Researcher: How does a nanobody grip a helical surface where small, nonpolar alanines and prolines lie among long polar side chains? The target is a bacterial YCII-related domain-containing protein.

Target sequence: MLYIIYQEDRDEGAAEIRKQIKPAHLAYLASFESKLVLGGALLAEDGVKRTGSVLILNMGSLAEAEAFSRDEPFRKAGLFKSVKISHMRRGQWNPAAAPATAEGN

Starting nanobody: QVQLQESGGGLVQAGGSLRLSCAASGYPIGRLIVAWYRQAPGKEREFVAAISRVGVGAYADSVKGRFTISRDNAKNTVYLQMNSLKPEDTAVYYCAAYDLSNEGFLAYWGQGTQVTVSS

The predicted pose of the binder on its target:
């Protein structure tokens, strides 16, 4: 079953947390490679400043998605001021519409 | 308090191999996410590799395929196997460990070990 996790960064200190915790975060996500459908940054209007993240995960239940989110290193470090987890269904699916560049991922 | 000690650095010729060790004391390393960083003279400290508590590694693009991170929780140690070394790998290598069991983040750092790769 698919779950979307929508997360918004805290107002202050987010960049420092991201810099220090990024290696732990990458290792955590790598342990869920087979379940991580999409991961991406939310960006400010300048297309550069990170304001949060979005994950789409293939999990067995909402409880599994919630457990993943609670143990995730950025969240445990207090990076996010809000986290919303929703059960979803894949409707339209066209990854070829995304450019190969980092902007289009 | 977690204390980390790196070892295994030294001088090696290009194409050679080294294995770095990060030994923890005062806490089980198996409860920690562990990473290796490096810092060359005049550069910022950069990420090299990290290992999850379940033993899954993540790598910087510059080292992928040449370096392998592993853990041996019985010896309370994390390893960085470095193969096909290049002069560009010359740096002080630091071990870091992350305990995220409380509000905020706690990171522990080792003292560093020098790796020098000669042409």
């Amino acid at each position: 079953m698919l779950y979307i996790i929508y997360q918004e960064d805290r107002d202050e200190g987010a960049a420092e947390i991201r810099k220090q915790i990024k290696p732990a975060h990458l290792a955590y996500l790598a342990s869920f490679e087979s379940k991580l459908v999409l991961g991406g940054a939310l960006l400010a209007e300048d297309g550069v400043k990170r304001t949060g993240s979005v994950l789409i995960l293939n999990m067995g239940s909402l409880a599994e998605a919630e457990a993943f989110s609670r143990d995730e290193p950025f969240r445990k470090a207090g990076l996010f001021k809000s986290v919303k987890i929703s059960h979803m269904r894949r409707g339209q699916w066209n990854p070829a519409a995304a450019p190969a560049t980092a902007e289009g991922n | 308090q977690v204390q980390l000690q790196e070892s295994g650095g030294g001088l090696v010729q290009a194409g050679g191999s080294l294995r770095l060790s990060c030994a923890a004391s005062g806490y089980p390393i198996g409860r920690l996410i562990v990473a290796w960083y490096r810092q060359a003279p005049g550069k910022e400290r950069e990420f090299v590799a990290a290992i999850s508590r379940v033993g899954v590694g993540a790598y910087a693009d510059s080292v992928k395929g040449r370096f392998t991170i592993s853990r041996d929780n019985a010896k309370n140690t994390v390893y960085l196997q470095m193969n096909s070394l290049k002069p560009e790998d010359t740096a002080v290598y630091y071990c870091a460990a992350y305990d995220l069991s409380n509000e905020g983040f706690l990171a522990y750092w080792g003292q560093g070990t020098q790796v020098t790769v000669s042409s």

Modeller: Such a surface calls for close nonpolar fit while keeping polar groups satisfied. Initially, binder Tyr37, Phe47 and Ala50 surround target Pro23, while the CDR3 loop reaches target Gln20 and Lys76. All structures and binding outcomes here are computed, not measured.

Researcher: Assume Tyr98Leu is introduced in the binder's CDR3. Is binding predicted to drop?

Modeller: Yes, it is predicted to drop, so the start remains the incumbent, our best design so far. Tyrosine hydrogen-bonds to the backbone of target Gln20 and rests against Ala24. The variant cannot be placed reliably, perhaps because leucine lacks both ring and hydroxyl.

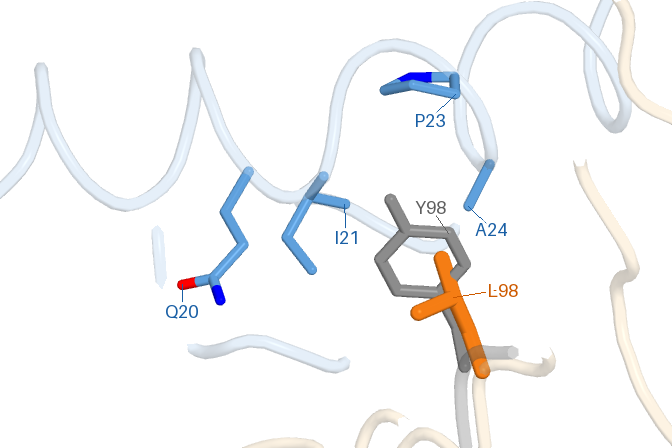
Tyr98Leu, with the old side chain gray, the new one orange, and target Gln20, Ile21, Pro23 and Ala24 blue. Only one of the repeated predictions is pictured each time, with dashes for its possible hydrogen bonds; some don't hold up in repeat predictions, and the text doesn't count them.

Researcher: Is Gly57Leu, in CDR2, an upgrade over the incumbent?

Modeller: No, it's a predicted downgrade. Glycine only grazes target Ala30, and the variant's binding position is uncertain. The loop may need glycine's small size or backbone freedom.

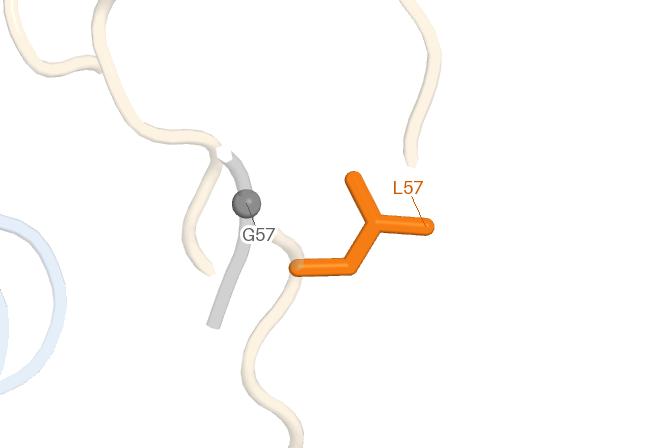
Gly57Leu, with no target residue close enough to draw.

Researcher: Gly57Trp: good idea or bad idea for binding?

Modeller: Bad idea; predicted binding drops. No dependable complex emerges. An aromatic side chain fares poorly here too, suggesting little tolerance for bulk near target Ala30.

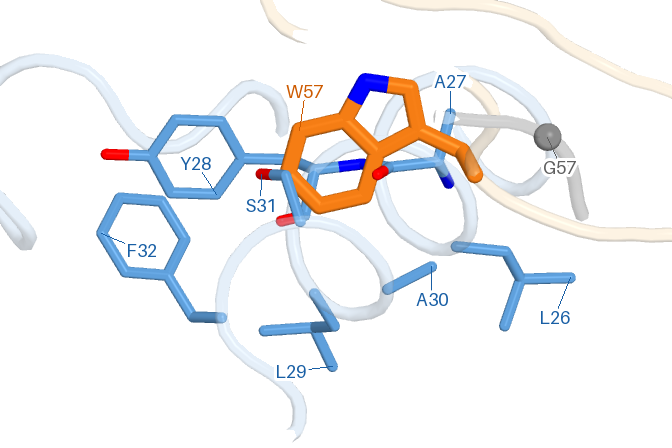
Gly57Trp laid onto the earlier pose, near target Leu26, Ala27, Ala30 and Ser31.

Researcher: Estimate whether Ser52Ile, in CDR2, improves, impairs or maintains binding.

Modeller: It likely impairs it, by the prediction. Serine sits against target Ala27. Branched isoleucine may crowd that spot, though its placement is too uncertain to tell.

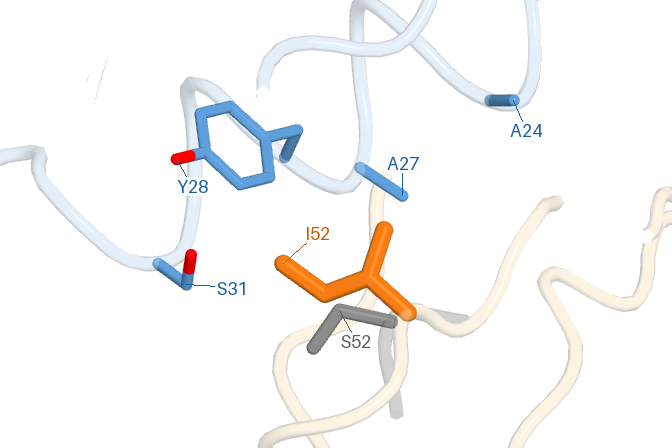
Ser52Ile laid onto the earlier pose, near target Ala24, Ala27, Tyr28 and Ser31.

Researcher: Consider Phe105Leu, in CDR3. Does it raise, lower or preserve binding?

Modeller: It raises predicted binding and becomes the incumbent. Phenylalanine touches target Gln20, Ile21 and Ala77, whereas leucine holds no consistent contact, so the contacts don't explain the gain.

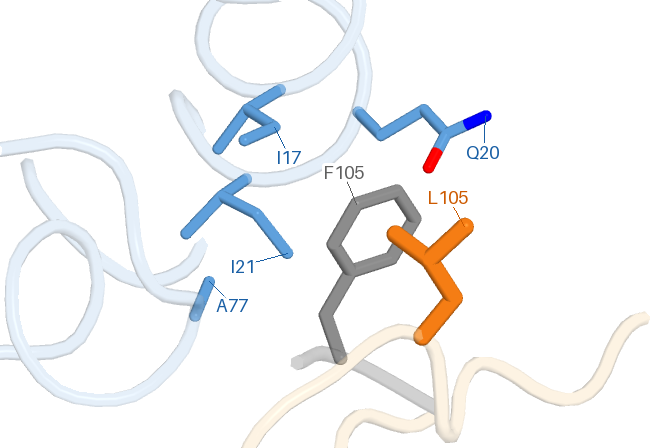
Phe105Leu with target Ile17, Gln20, Ile21 and Ala77.

Researcher: Does Tyr98Ala+Gly104Pro, both in CDR3, improve binding?

Modeller: No, computed binding is far worse, with no trustworthy arrangement. Alanine removes the side chain that bonds to target Gln20 and covers Ile21 and Ala24, while proline constrains the loop near target Lys76. This trial alone cannot divide the blame.

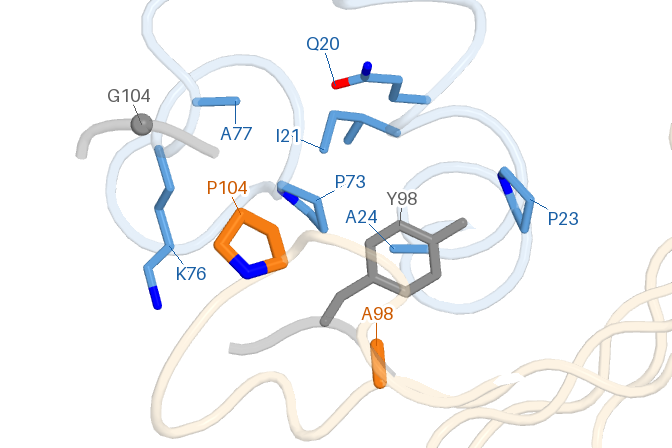
Tyr98Ala+Gly104Pro with target Gln20, Ile21, Ala24 and Lys76.

Researcher: Assume Ala58Val is introduced in CDR2. Is binding predicted to drop?

Modeller: No, it is predicted to stay about level, and the incumbent stands. Valine keeps target Leu26 and adds Ala27. Elsewhere, a backbone hydrogen bond appears but some packing disappears, including binder Phe47 against target Leu26, so the effects may cancel.

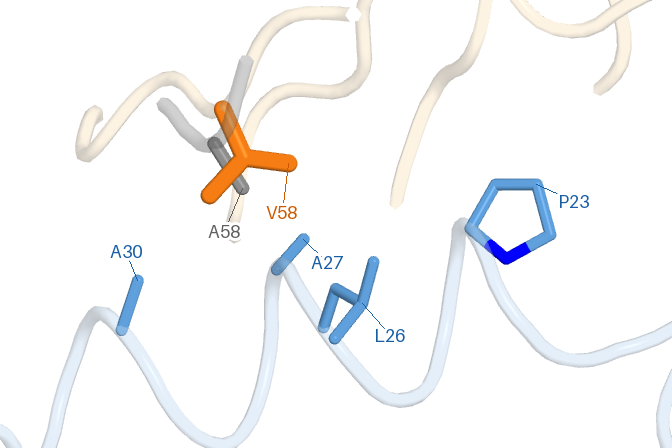
Ala58Val with target Pro23, Leu26, Ala27 and Ala30.

Researcher: Is Leu105Thr an upgrade over the incumbent?

Modeller: No, it's a large predicted downgrade. Although leucine has no persistent target partner, replacing it leaves the complex unresolved. Threonine is smaller, polar and branched near the backbone; this loop may prefer a medium-sized nonpolar side chain.

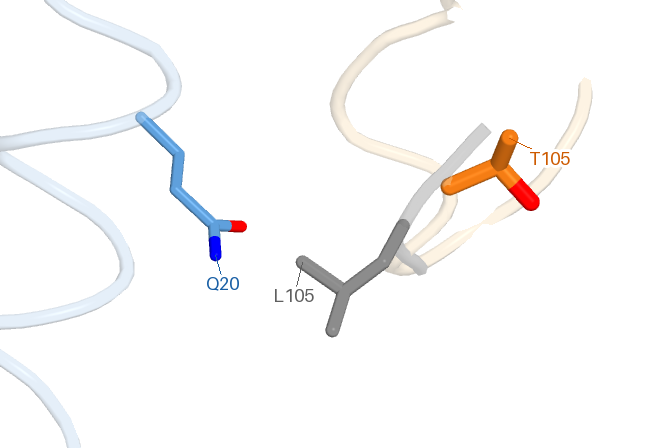
Leu105Thr laid onto the earlier pose, near target Gln20.

Researcher: Gly104Pro alone: good idea or bad idea?

Modeller: Good idea; predicted affinity rises, and it is carried forward. Glycine merely brushes target Lys76, whereas proline meets Ala77. Target Lys76 also gains a salt bridge to binder Glu103 and a backbone hydrogen bond to binder Leu105, perhaps because proline steadies the loop. That implicates Tyr98Ala in the earlier pair's loss.

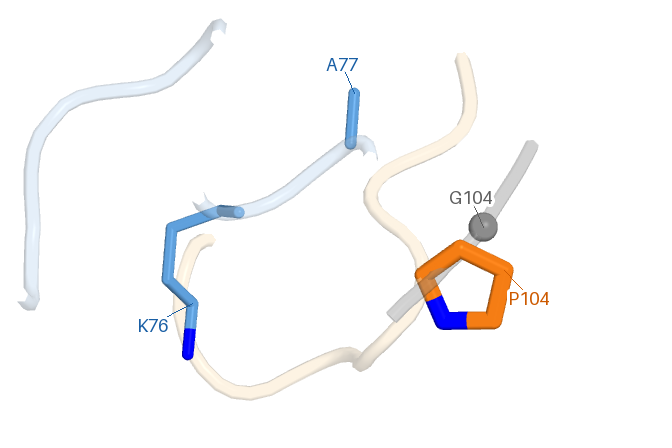
Gly104Pro with target Lys76 and Ala77.

Researcher: Estimate the effect of Val34Ile+Ala107Leu, in CDR1 and CDR3.

Modeller: The pair is expected to improve binding and joins the incumbent. Leu107 reaches target Gln20, where alanine has no lasting contact, while neither residue at binder position 34 engages the target. Binder Arg53 gains a salt bridge to target Asp71, though some packing goes, including binder Pro104 against target Ala77. Neither change earns sole credit.

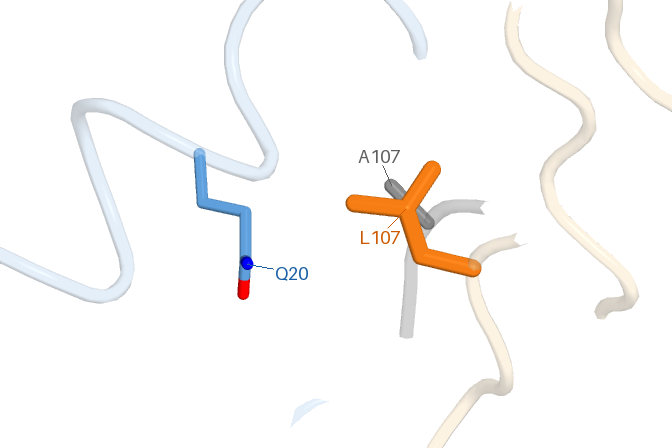
Ala107Leu with target Gln20.

Researcher: Consider Glu103Val, in CDR3. Does it raise, lower or preserve binding?

Modeller: It lowers modelled binding. Both residues only skim target Lys76 here. Despite added packing elsewhere, binder Arg53 loses its salt bridge and Leu105 its backbone bond. Glutamate's negative charge may help orient the loop beside the lysine.

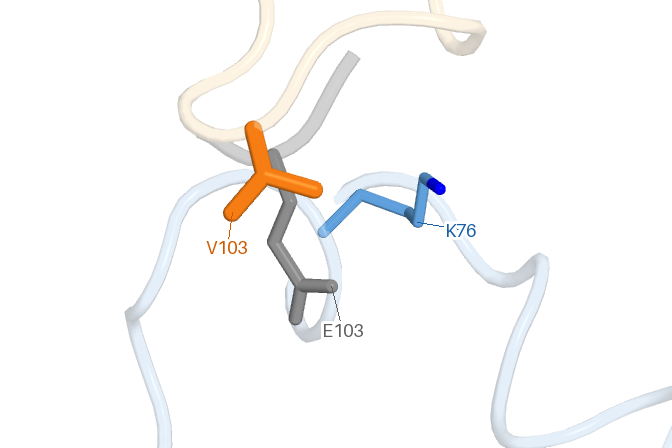
Glu103Val with target Lys76.

Researcher: Does Ala50Val+Asn102Trp, in CDR2 and CDR3, improve binding?

Modeller: No, it makes predicted binding worse. Valine keeps target Pro23 and adds Ala27; tryptophan, like asparagine, hardly reaches target Lys76. Binder Ser52 gains a hydrogen bond to target Ser31, but binder Phe47 and Ala58 lose target Leu26. Extra bulk may shift the fit along the helix.

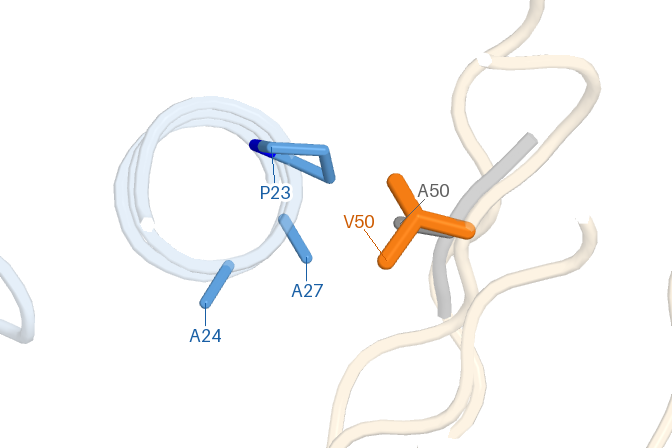
Ala50Val with target Pro23, Ala24 and Ala27.

Researcher: Assume Ile33Phe+Arg53Lys+Ala58Tyr is introduced across CDR1 and CDR2. Is binding predicted to drop?

Modeller: Yes, it is predicted to drop sharply. The original residues meet target Ala24, Asp71 and Leu26, respectively, and the variant has no reliable docking position. The rings may crowd the helix, or lysine may bridge less well; the causes aren't separable.

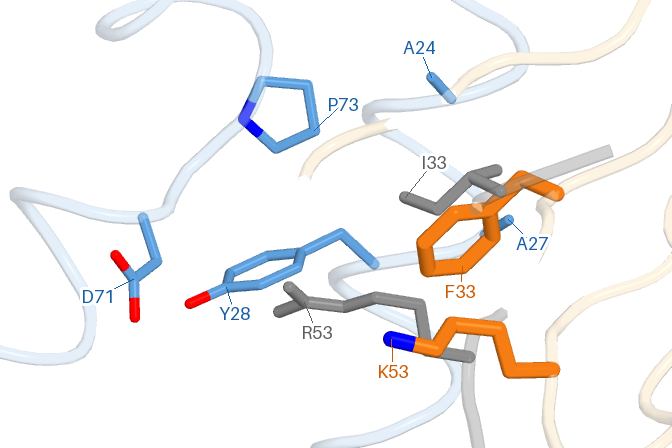
Ile33Phe+Arg53Lys with target Ala24, Ala27, Tyr28, Asp71 and Pro73.

Researcher: Is Leu107Pro an upgrade over the incumbent?

Modeller: No, it's a predicted sideways move, so leucine stays. Packing against target Gln20 fades to a glancing touch, and binder Arg53 loses its salt bridge. New contacts with target Ile21, Pro23 and Tyr28 elsewhere may compensate.

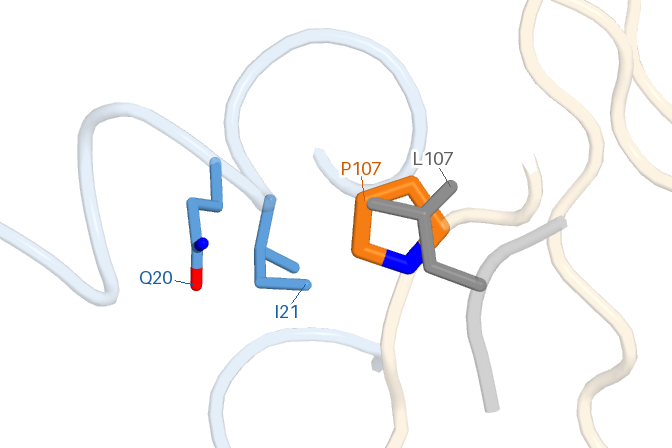
Leu107Pro with target Gln20 and Ile21.

Researcher: Tyr98Phe+Ser101Gly, in CDR3: good idea or bad idea?

Modeller: Bad idea; computed binding drops. Phenylalanine still covers target Ile21 and Ala24 but cannot hydrogen-bond to Gln20, and binder Arg53's salt bridge disappears. The missing hydroxyl is a plausible cause, though Ser101Gly could loosen the loop without contacting the target.

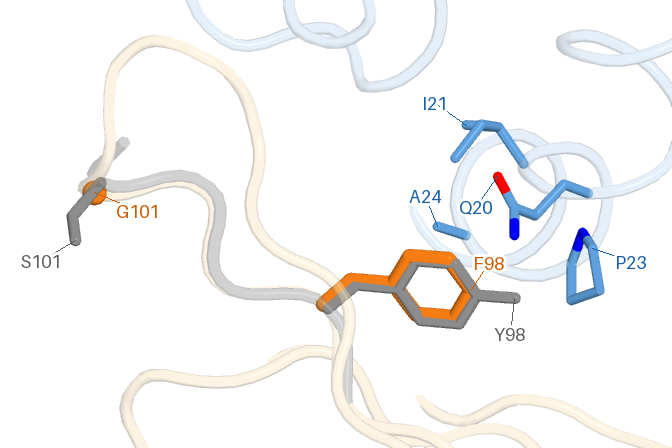
Tyr98Phe+Ser101Gly with target Gln20, Ile21, Pro23 and Ala24.

Researcher: Estimate whether Ala58Val+Asn102Gly+Pro104Gly improves, impairs or maintains binding.

Modeller: It is predicted to improve binding and becomes the incumbent. Val58 spans target Leu26 and Ala27, Gly102 forms a backbone hydrogen bond to target Lys76, and binder position 104 still just grazes that lysine. Binder Leu105 gains target Ile21, while binder Phe47 loses target Leu26. Ala58Val alone is neutral in an earlier background, so the glycines may help by letting CDR3 resettle, but neither is isolated.

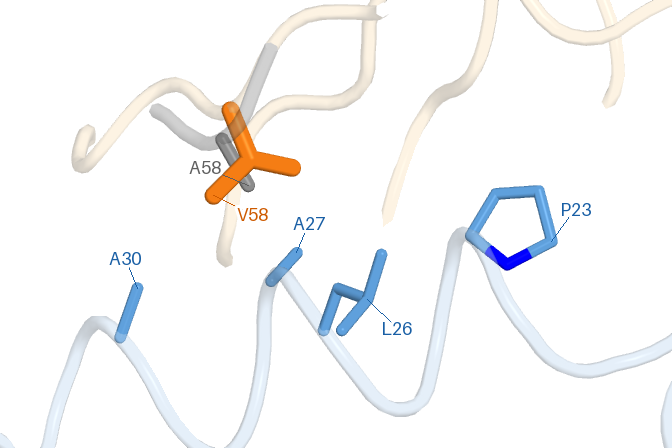
Ala58Val with target Pro23, Leu26, Ala27 and Ala30.

Researcher: Which design ranks best overall?

Modeller: The one carrying Val34Ile+Ala58Val+Asn102Gly+Phe105Leu+Ala107Leu, predicted to bind far better than the start, with a confidently modelled interface.

Its sequence: QVQLQESGGGLVQAGGSLRLSCAASGYPIGRLIIAWYRQAPGKEREFVAAISRVGVGVYADSVKGRFTISRDNAKNTVYLQMNSLKPEDTAVYYCAAYDLSGEGLLLYWGQGTQVTVSS

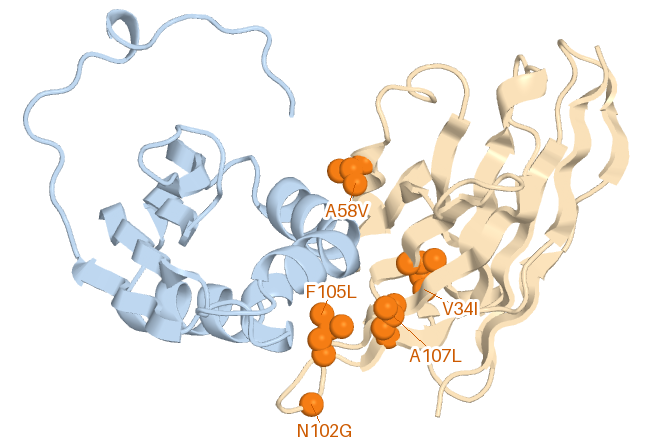
The final complex, target pale blue and binder pale orange, with side chains that differ from the start as orange spheres.

Researcher: What does this target want from a binder?

Modeller: The predictions favor a close fit along the target helix, with binder Tyr37, Phe47 and Ala50 around target Pro23, and modest side chains at binder Ile33, Ser52 and Val58. They favor tyrosine at binder position 98, offering both ring and hydroxyl, and leucine at 105; position 107 accepts leucine or proline. In the best model, the backbones of binder Leu100, Gly102 and Leu105 hold target Lys76, while binder Glu44 and Arg53 pair with target Lys19 and Asp71, respectively.

On the binder, they also favor keeping Gly57 and Glu103, and avoiding isoleucine at 52 and threonine at 105. Added bulk at 33, 50 and 102, or a ring at 58, looks unfavorable too, though only combined changes support that.